The site on this target, a DUF3024 domain-containing protein from Streptomyces, posed a mixed chemical problem: a largely helical, nonpolar patch bordered by both positive and negative charges. A binder had to cover the greasy surface while giving those charges suitable partners. The starting point was a 70-residue helical minibinder.

Target sequence: MKATQATRPSAATKPVRWAADTVATMREGARLRLDYSAQSLWRVDRVIDEIRRDGAPYAAVESVLRGFGAYAGEVVVRHSGAEWWETGGEHWLRTPDGRLWDPIEEARRCYAGDGSLRLLCREATR

Starting binder sequence: NRDERREIERRRERAERLAEELAEAFERVRRSGGDEEDVRELERLADRFAAAVLVYLYMVRDFEREARRQ

Folding the sequences together gives this model.
């Protein structure tokens, strides 16, 4: 068989590092503490709205959005026991009840004015 | 590359202007004894400042990483 393998879901670890980098950057650069609480996602949603209103090109903000999405995903992991999975470079969560969530894409929707990481977390941990 | 350096500079200047506005907002809260409107404006400016700083820092990190690939 050729070396091309079918894409299979696998446990993912990169989002944990992306979230931690985001937490460190917020603390050190913006002097704001992100504590992995569900309540902190109110601020994350507002900061994403401000990035959108700032008008920066998407390429300039892509890593920021990935970081906030990963951070929100870690909030879900810690409050529900969800697990990160990866398929073909895309990262998503599976909560214990079997539902699937994409907080990184949700951060992108927030940037487009059409989503909320706080609400995603509320729904995923209900 | 030159356009990217200019954009990074614009983002730094924006973050610096917001830092000045934030300092002024802190003074308004202090002078008014915590007036609700002044506190709300301070919180809004803090969010705007965080957004500006994050965009700037990630742009600098990406620019420096690209330069090291040379």
């Amino acid at each position: 068989m050729k070396a091309t393998q079918a894409t299979r879901p696998s446990a993912a670890t990169k989002p944990v590092r992306w979230a931690a980098d985001t937490v460190a950057t917020m603390r050190e650069g913006a002097r704001l503490r992100l504590d992995y609480s569900a309540q902190s996602l109110w601020r994350v949603d507002r900061v994403i709205d401000e990035i959108r209103r700032d008008g920066a090109p998407y390429a300039a903000v892509e890593s920021v959005l990935r970081g906030f999405g990963a951070y929100a995903g870690e909030v879900v992991v810690r409050h529900s026991g969800a697990e990160w999975w990866e398929t073909g470079g895309e990262h998503w969560l599976r909560t214990p009840d079997g539902r699937l969530w994409d907080p990184i894409e949700e951060a992108r929707r927030c940037y487009a004015g059409d989503g909320s990481l706080r609400l995603l977390c509320r729904e995923a941990t209900r | 590359n030159r356009d990217e350096r200019r954009e990074i500079e614009r983002r730094r200047e924006r973050a610096e202007r917001l830092a000045e506005e934030l300092a002024e907002a802190f003074e308004r809260v202090r002078r008014s004894g915590g007036d609700e409107e002044d506190v709300r404006e301070l919180e809004r400016l803090a969010d705007r400042f965080a957004a500006a700083v994050l965009v700037y820092l990630y742009m600098v990190r990406d620019f420096e990483r690209e330069a090291r690939r040379q």

All structures and outcomes here were computed, and no experiment stands behind them.

The binder's second helix made most of the contacts. Its Leu54 lay against target Thr25, Met26, Val64 and Phe68, while Ala51 and Val55 met target Ile51. Binder Asp47 formed salt bridges with target Arg43 and Arg46, and from the first helix, Arg11 and Arg14 reached target Asp54. Each round altered the best binder so far, called the parent.

## Round 1: positions 46, 47, 49 and 51

Glutamate went in place of both Ala46 and Asp47, leucine in place of Phe49, and tyrosine in place of Ala51. The predicted effect was strongly negative, and the starting design remained the parent. No reliable binding arrangement emerged. Ala46 and Phe49 had only grazed the target, whereas Asp47 held salt bridges and Ala51 sat against target Glu50 and Ile51. The latter two changes were the natural suspects, but none could be blamed individually.

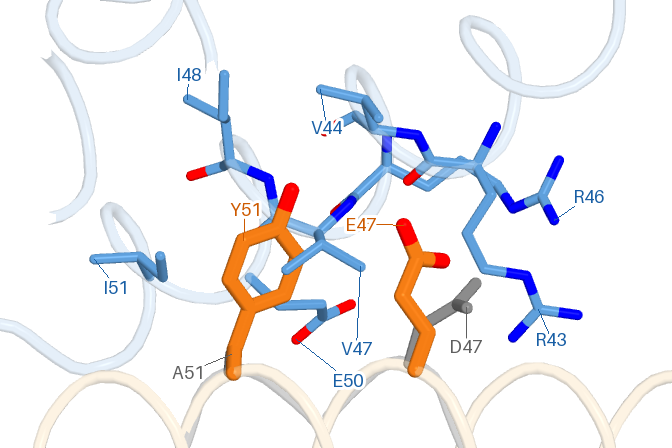
Tyrosine for Ala51 and glutamate for Asp47, overlaid on the parent's pose near target Arg43, Arg46, Glu50 and Ile51, with old side chains gray, new ones orange and target residues blue. These views use one predicted model apiece and draw its polar contacts as dashes; the discussion ignores those that don't recur across predictions.

## Round 2: position 51

With phenylalanine in place of Ala51, the binder was far less likely to bind, by the model, and was discarded. Alanine's methyl group had fitted against target Glu50 and Ile51, but the variant could not be placed with confidence. Since both aromatic residues tried here accompanied a loss, the helices probably came too close to admit a ring.

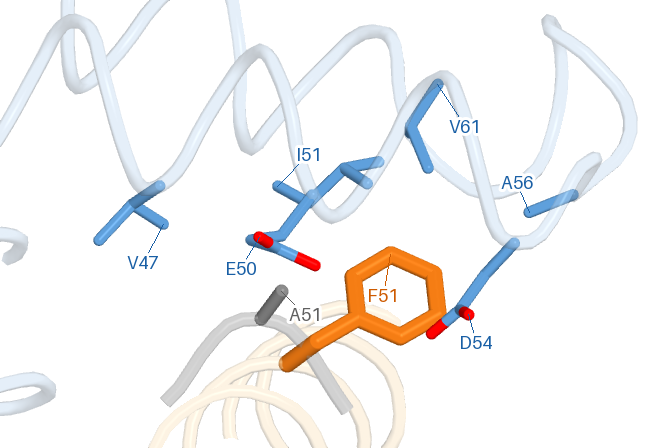
Phenylalanine for Ala51, near target Val47, Glu50 and Ile51.

## Round 3: positions 44, 53, 54 and 58

This round put glutamate in place of Arg44, phenylalanine in place of Val53, methionine in place of Leu54 and tryptophan in place of Tyr58. The variant was far inferior by the score and was dropped. Its docking was too uncertain to interpret. Leu54 had filled the nonpolar center, Val53 had covered target Gly29, and Tyr58 had hydrogen-bonded to target Asp21, while Arg44 only brushed target Glu50. Reshaping so much of the contact face may have spoiled the fit, though no single cause was isolated.

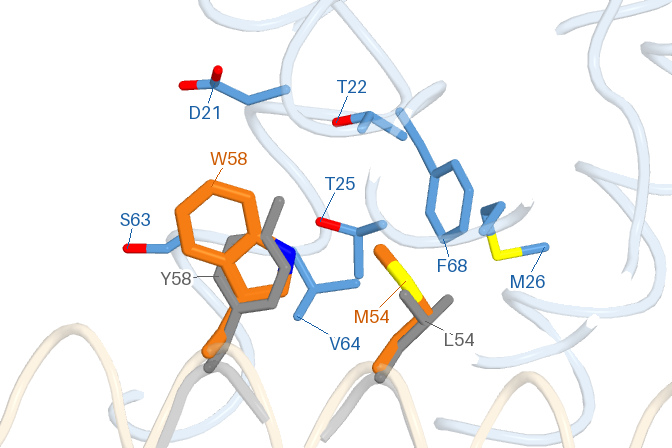
Methionine for Leu54 and tryptophan for Tyr58, near target Asp21, Thr25, Met26, Val64 and Phe68.

## Round 4: position 62

Asparagine in place of Asp62 had a positive predicted effect, and the variant became the parent. Toward the end of the second helix, the aspartate had skimmed target Ser63; the asparagine lightly touched both Ser63 and Ala59. Binder Glu7 also gained a contact with target Pro57. These small differences explained little, but a neutral amide may have been easier to shield from water than a charge with no partner.

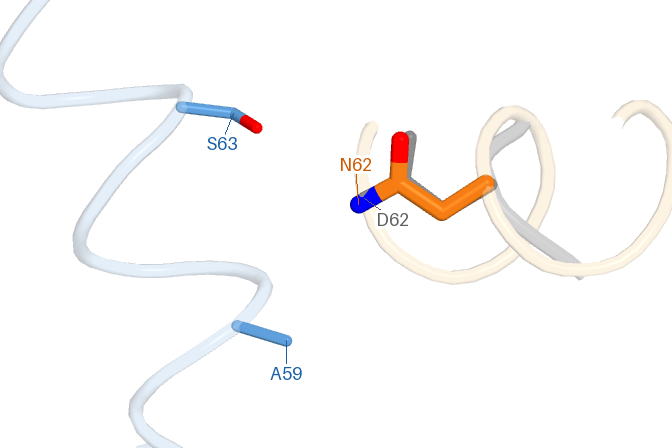
Asparagine for Asp62, beside target Ala59 and Ser63.

## Round 5: position 47

Glutamate in place of Asp47, now on its own, was predicted to bind much more weakly and was not kept. The aspartate had bridged target Arg43 and Arg46, and the variant had no dependable pose. Because the charge was preserved, the extra methylene probably placed the carboxylate poorly in this parent.

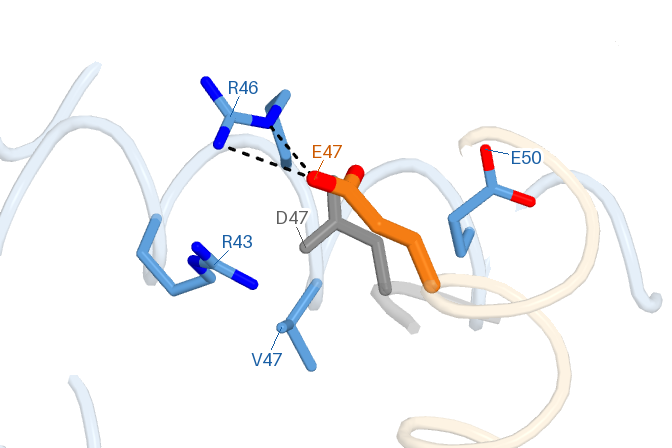
Glutamate for Asp47, near target Arg43, Arg46 and Val47.

## Round 6: position 11

Valine went in place of Arg11. By the model, this variant was much less likely to bind, so arginine stayed. From the first helix, it had formed a salt bridge with target Asp54, hydrogen-bonded to the backbone of Gly55 and rested on Ala56. A short nonpolar side chain could supply neither polar interaction, which may explain why no convincing complex formed.

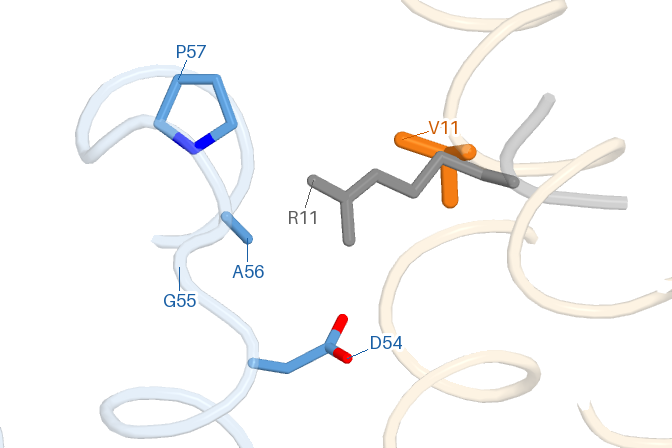
Valine for Arg11, near target Asp54, Gly55 and Ala56.

## Round 7: position 49

Tyrosine in place of Phe49 left the prediction about level, and the parent stood. Phenylalanine had leaned on target Ala30, whereas tyrosine only grazed Gly29 and Ala30, and the contact of binder Glu7 with target Pro57 disappeared. This edge position apparently tolerated a hydroxyl without gaining from it.

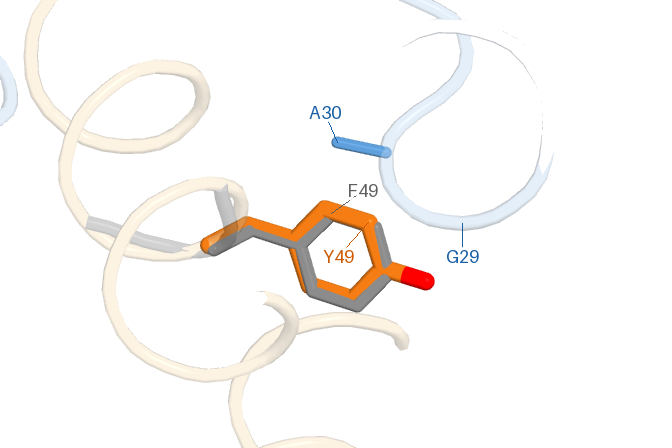
Tyrosine for Phe49, beside target Gly29 and Ala30.

## Round 8: position 47

With asparagine in place of Asp47, the predicted effect was sharply negative, and the change was rejected. The model could not settle on a pose. Asparagine kept roughly the shape of aspartate but lacked the charge for salt bridges with target Arg43 and Arg46. The same swap had helped at position 62, where the acid had no such partners, suggesting that here the charge mattered.

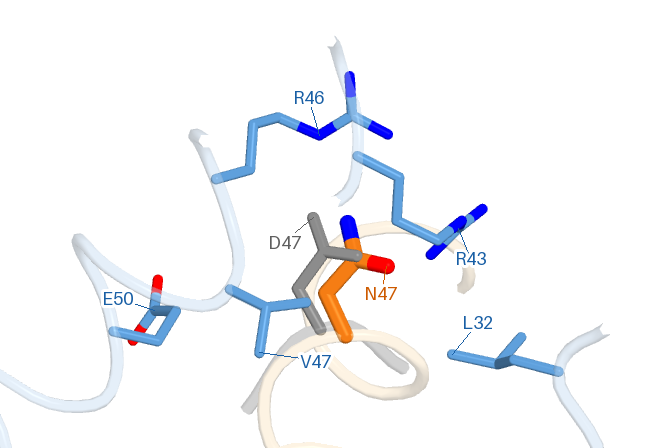
Asparagine for Asp47, overlaid on the parent's pose near target Arg43 and Arg46.

## Round 9: position 59

Histidine in place of Met59 proved far inferior by the score and was set aside. Methionine had lain across target Pro57 and Ala60, and the variant gave no trustworthy arrangement. A rigid, polar ring was plausibly a poor substitute for a flexible chain on that small nonpolar surface.

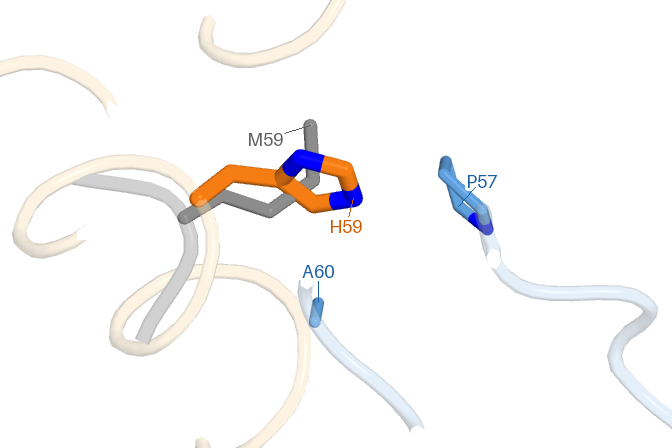
Histidine for Met59, overlaid on the parent's pose near target Pro57 and Ala60.

## Round 10: position 58

The binder with valine in place of Tyr58 was predicted to bind far more weakly, so the parent was retained. Tyrosine had covered target Ser63 and Val64, while valine reached only Val64. Binder Glu7 also lost target Pro57, and binder Leu57 lost target Thr25. Valine offered no side-chain hydrogen bond in return, and its branching close to the backbone may have suited the helix poorly.

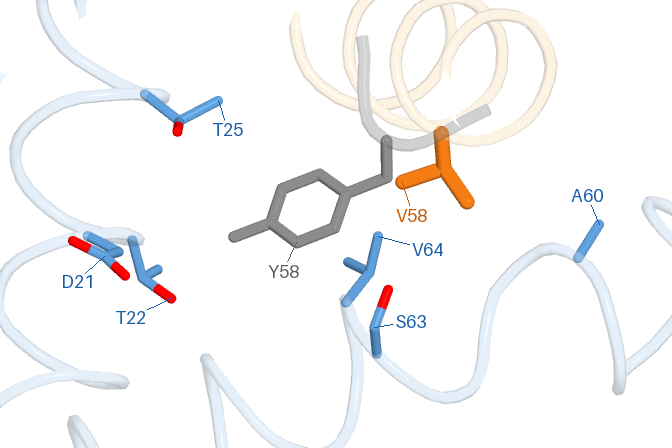
Valine for Tyr58, near target Ala60, Ser63 and Val64.

## Round 11: position 58

Serine in place of Tyr58 made the design more likely to bind, by the model, and it became the parent. The ring's contacts with target Ser63 and Val64 gave way to a hydrogen bond with the backbone of target Ala60. The Glu7 and Leu57 contacts lost with valine went here too, as did the packing of binder Arg14 against target Asp54. Those shared losses were therefore unlikely to explain valine's result. A small hydroxyl able to reach the target backbone seemed worth more than bulk.

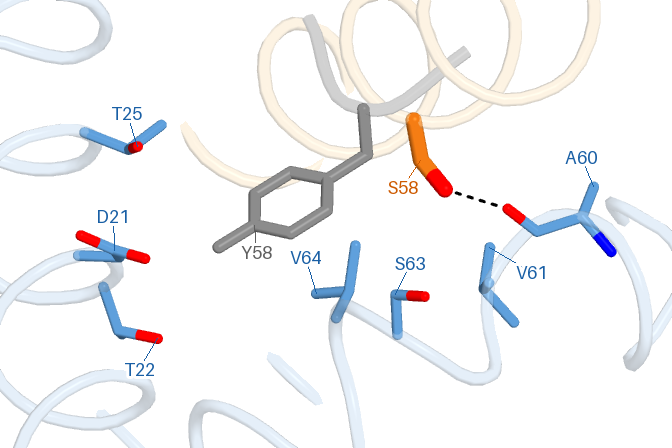
Serine for Tyr58, near target Ala60, Ser63 and Val64.

## Round 12: position 46

Glutamate in place of Ala46 had an essentially neutral predicted effect and was not adopted. Alanine had brushed target Leu32 and Arg43, and glutamate merely brushed Arg43, although binder Arg48 gained a salt bridge with target Glu50. An acid near an arginine evidently did not guarantee an ion pair.

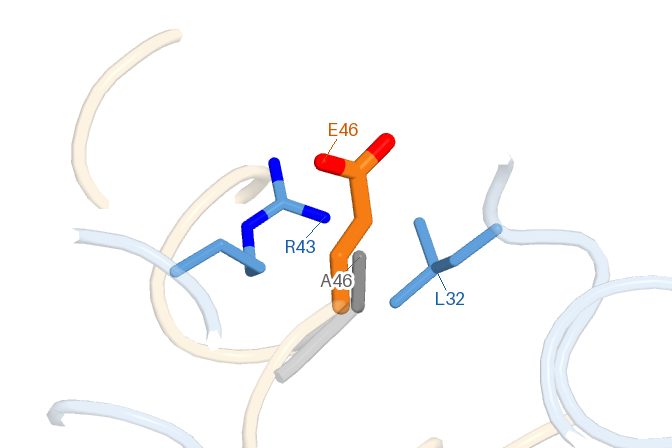
Glutamate for Ala46, near target Leu32 and Arg43.

## Round 13: position 11

With tyrosine in place of Arg11, the design was inferior by the score, and arginine was again retained. Tyrosine hydrogen-bonded to target Asp54, but the salt bridge and the contact with target Ala56 were gone. Together with the valine result, this suggested that a neutral donor only partly replaced a positive charge.

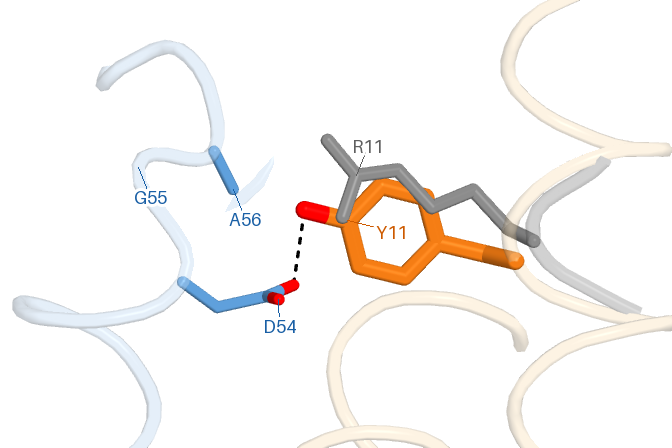
Tyrosine for Arg11, near target Asp54, Gly55 and Ala56.

## Round 14: position 64

Arginine in place of Glu64 was predicted to bind about as tightly as the parent, which stayed. Neither side chain, late in the second helix, made lasting contact with the target, so the charge reversal presumably had little to act on.

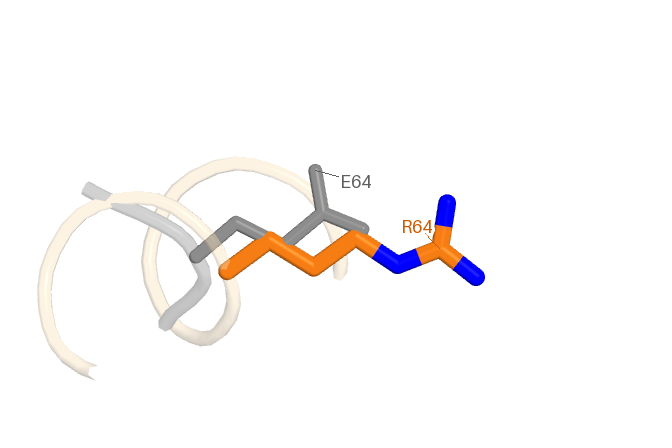
Arginine for Glu64, with no target residue close enough to draw.

## Round 15: positions 23, 47, 53 and 55

Aspartate went in place of Ala23, glutamate in place of Asp47, tyrosine in place of Val53 and isoleucine in place of Val55. The combination was predicted to bind more tightly and became the parent.

On the first helix, Asp23 formed a salt bridge with target Arg31, where alanine had made no stable contact. Glu47 kept the bridges to target Arg43 and Arg46 and also packed against both arginines and Val47. Tyr53 extended coverage from target Gly29 to Ala30, and Ile55 reached beyond target Ile51 to Asp54 and Ala56. Binder Phe49 additionally met target Arg31, and binder Ala50 met target Leu32.

No single change could take the credit. Glutamate at 47 had been very damaging alone in an earlier parent, so its fit apparently depended on its companions or on the intervening serine at 58.

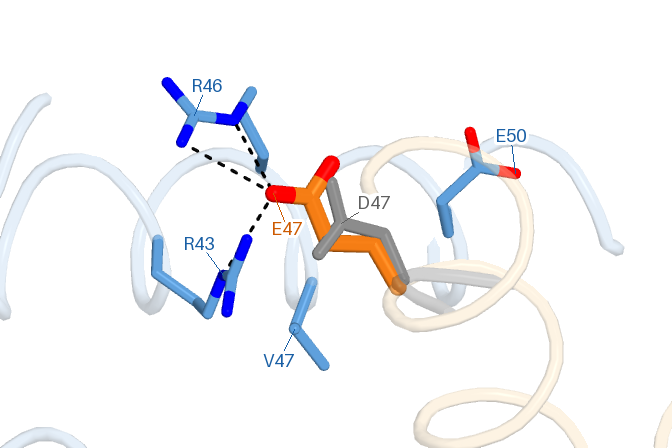
Glutamate for Asp47, near target Arg43, Arg46, Val47 and Glu50.

## Round 16: position 13

The score barely moved with arginine in place of Glu13, and the parent was kept. This first-helix position had no persistent target contact with either residue, consistent with a side chain facing solvent.

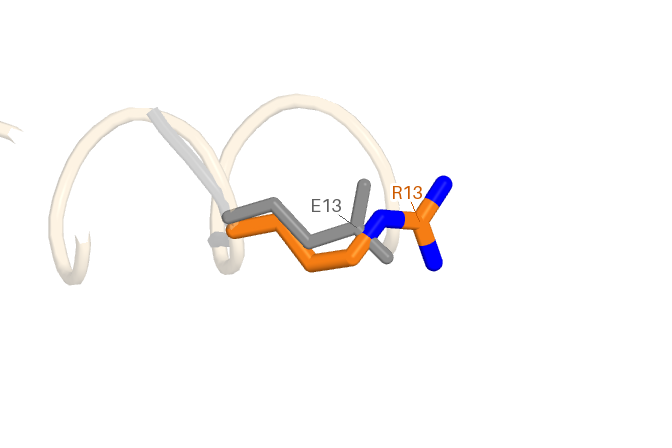
Arginine for Glu13, with no target residue within drawing range.

## Round 17: position 50

Lysine in place of Ala50 had a large negative predicted effect and was discarded. Alanine had nestled against target Leu32 and Val47, and with lysine the binder's placement became unreliable. A long, charged side chain probably found neither room nor a partner in that nonpolar recess.

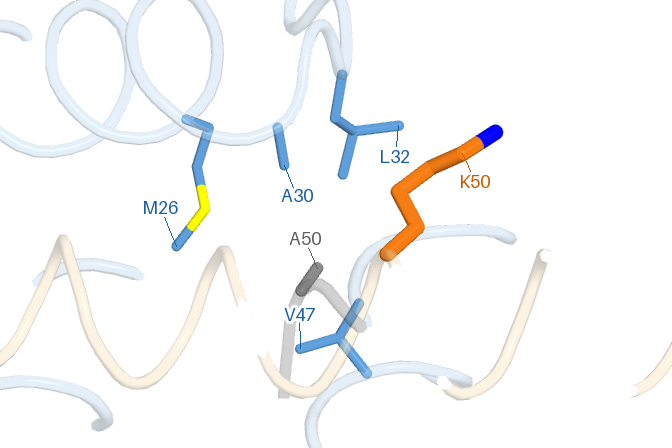
Lysine for Ala50, near target Met26, Ala30, Leu32 and Val47.

## Round 18: position 39

With leucine in place of Val39, the design was about equally likely to bind, by the model, and valine stayed. Neither residue, early in the second helix, steadily touched the target. Binder Glu43 gained salt bridges with target Arg43 and Arg46, but they brought no clear benefit, perhaps because Glu47 already engaged those charges.

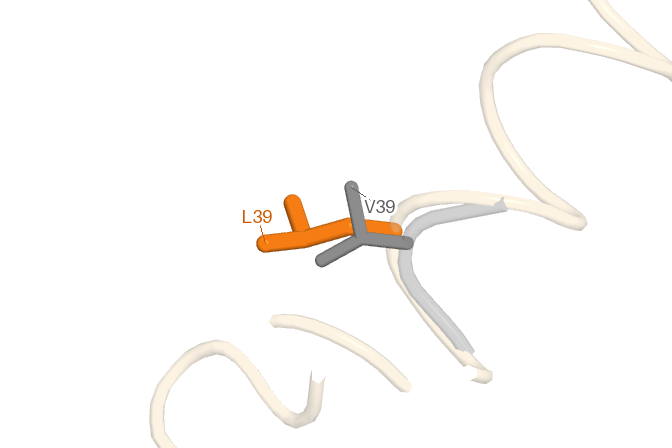
Leucine for Val39, with no target residue near enough to show.

## Round 19: position 19

Glycine in place of Ala19 made little predicted difference and was not carried forward. Both residues only skimmed target Arg31 from the first helix, so removing the methyl group apparently cost the interface little.

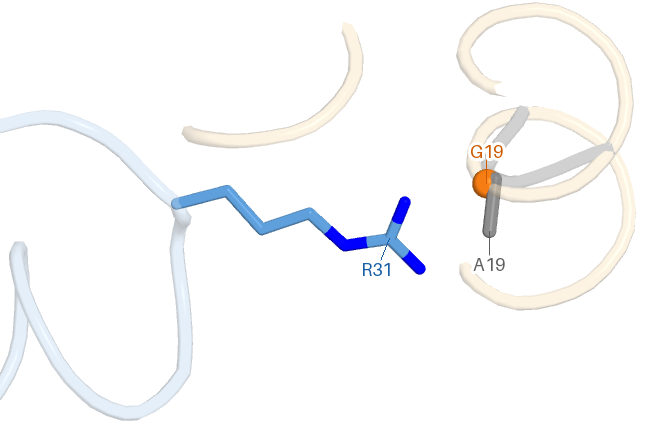
Glycine for Ala19, near target Arg31.

## The resulting design

The best design was the one from round 15, far superior by the score to the start and with a confidently predicted interface. It carried Asp23, Glu47, Tyr53, Ile55, Ser58 and Asn62, the last now hydrogen-bonded to the backbone of target Ala59.

Final binder sequence: NRDERREIERRRERAERLAEELDEAFERVRRSGGDEEDVRELERLAERFAAAYLIYLSMVRNFEREARRQ

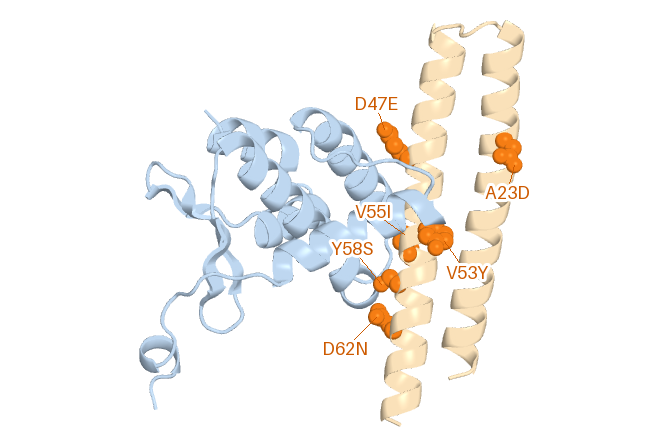
The whole final complex, with the target pale blue, the binder pale orange and side chains that differ from the start as orange spheres.

## What this target wants

The predictions favored a close-fitting second helix with small residues at the tightest points: binder Ala50 against target Leu32 and Val47, and binder Ala51 against target Glu50 and Ile51. Around them, Leu54 covered target Met26, Val64 and Phe68, Ile55 covered target Ile51, Met59 covered target Ala60, and Phe49 and Tyr53 lay along the edge at target Ala30. The individual contributions of Tyr53, Leu54 and Ile55 were never isolated.

At the rim, the model favored matched charges: arginine at binder position 11, alongside Arg14, for target Asp54, and an acid at 47 for target Arg43 and Arg46, its best length depending on the rest of the design. Binder Asp23 paired with target Arg31, though only as part of a combined change. Near the backbone of target Ala59 and Ala60, neutral hydrogen-bonding side chains were preferred, serine at binder position 58 and asparagine at 62.

The predictions argued against a ring at 51, lysine at 50, histidine at 59, valine at 58, and removing the charge at 11 or 47. Changes away from the contact face made little predicted difference.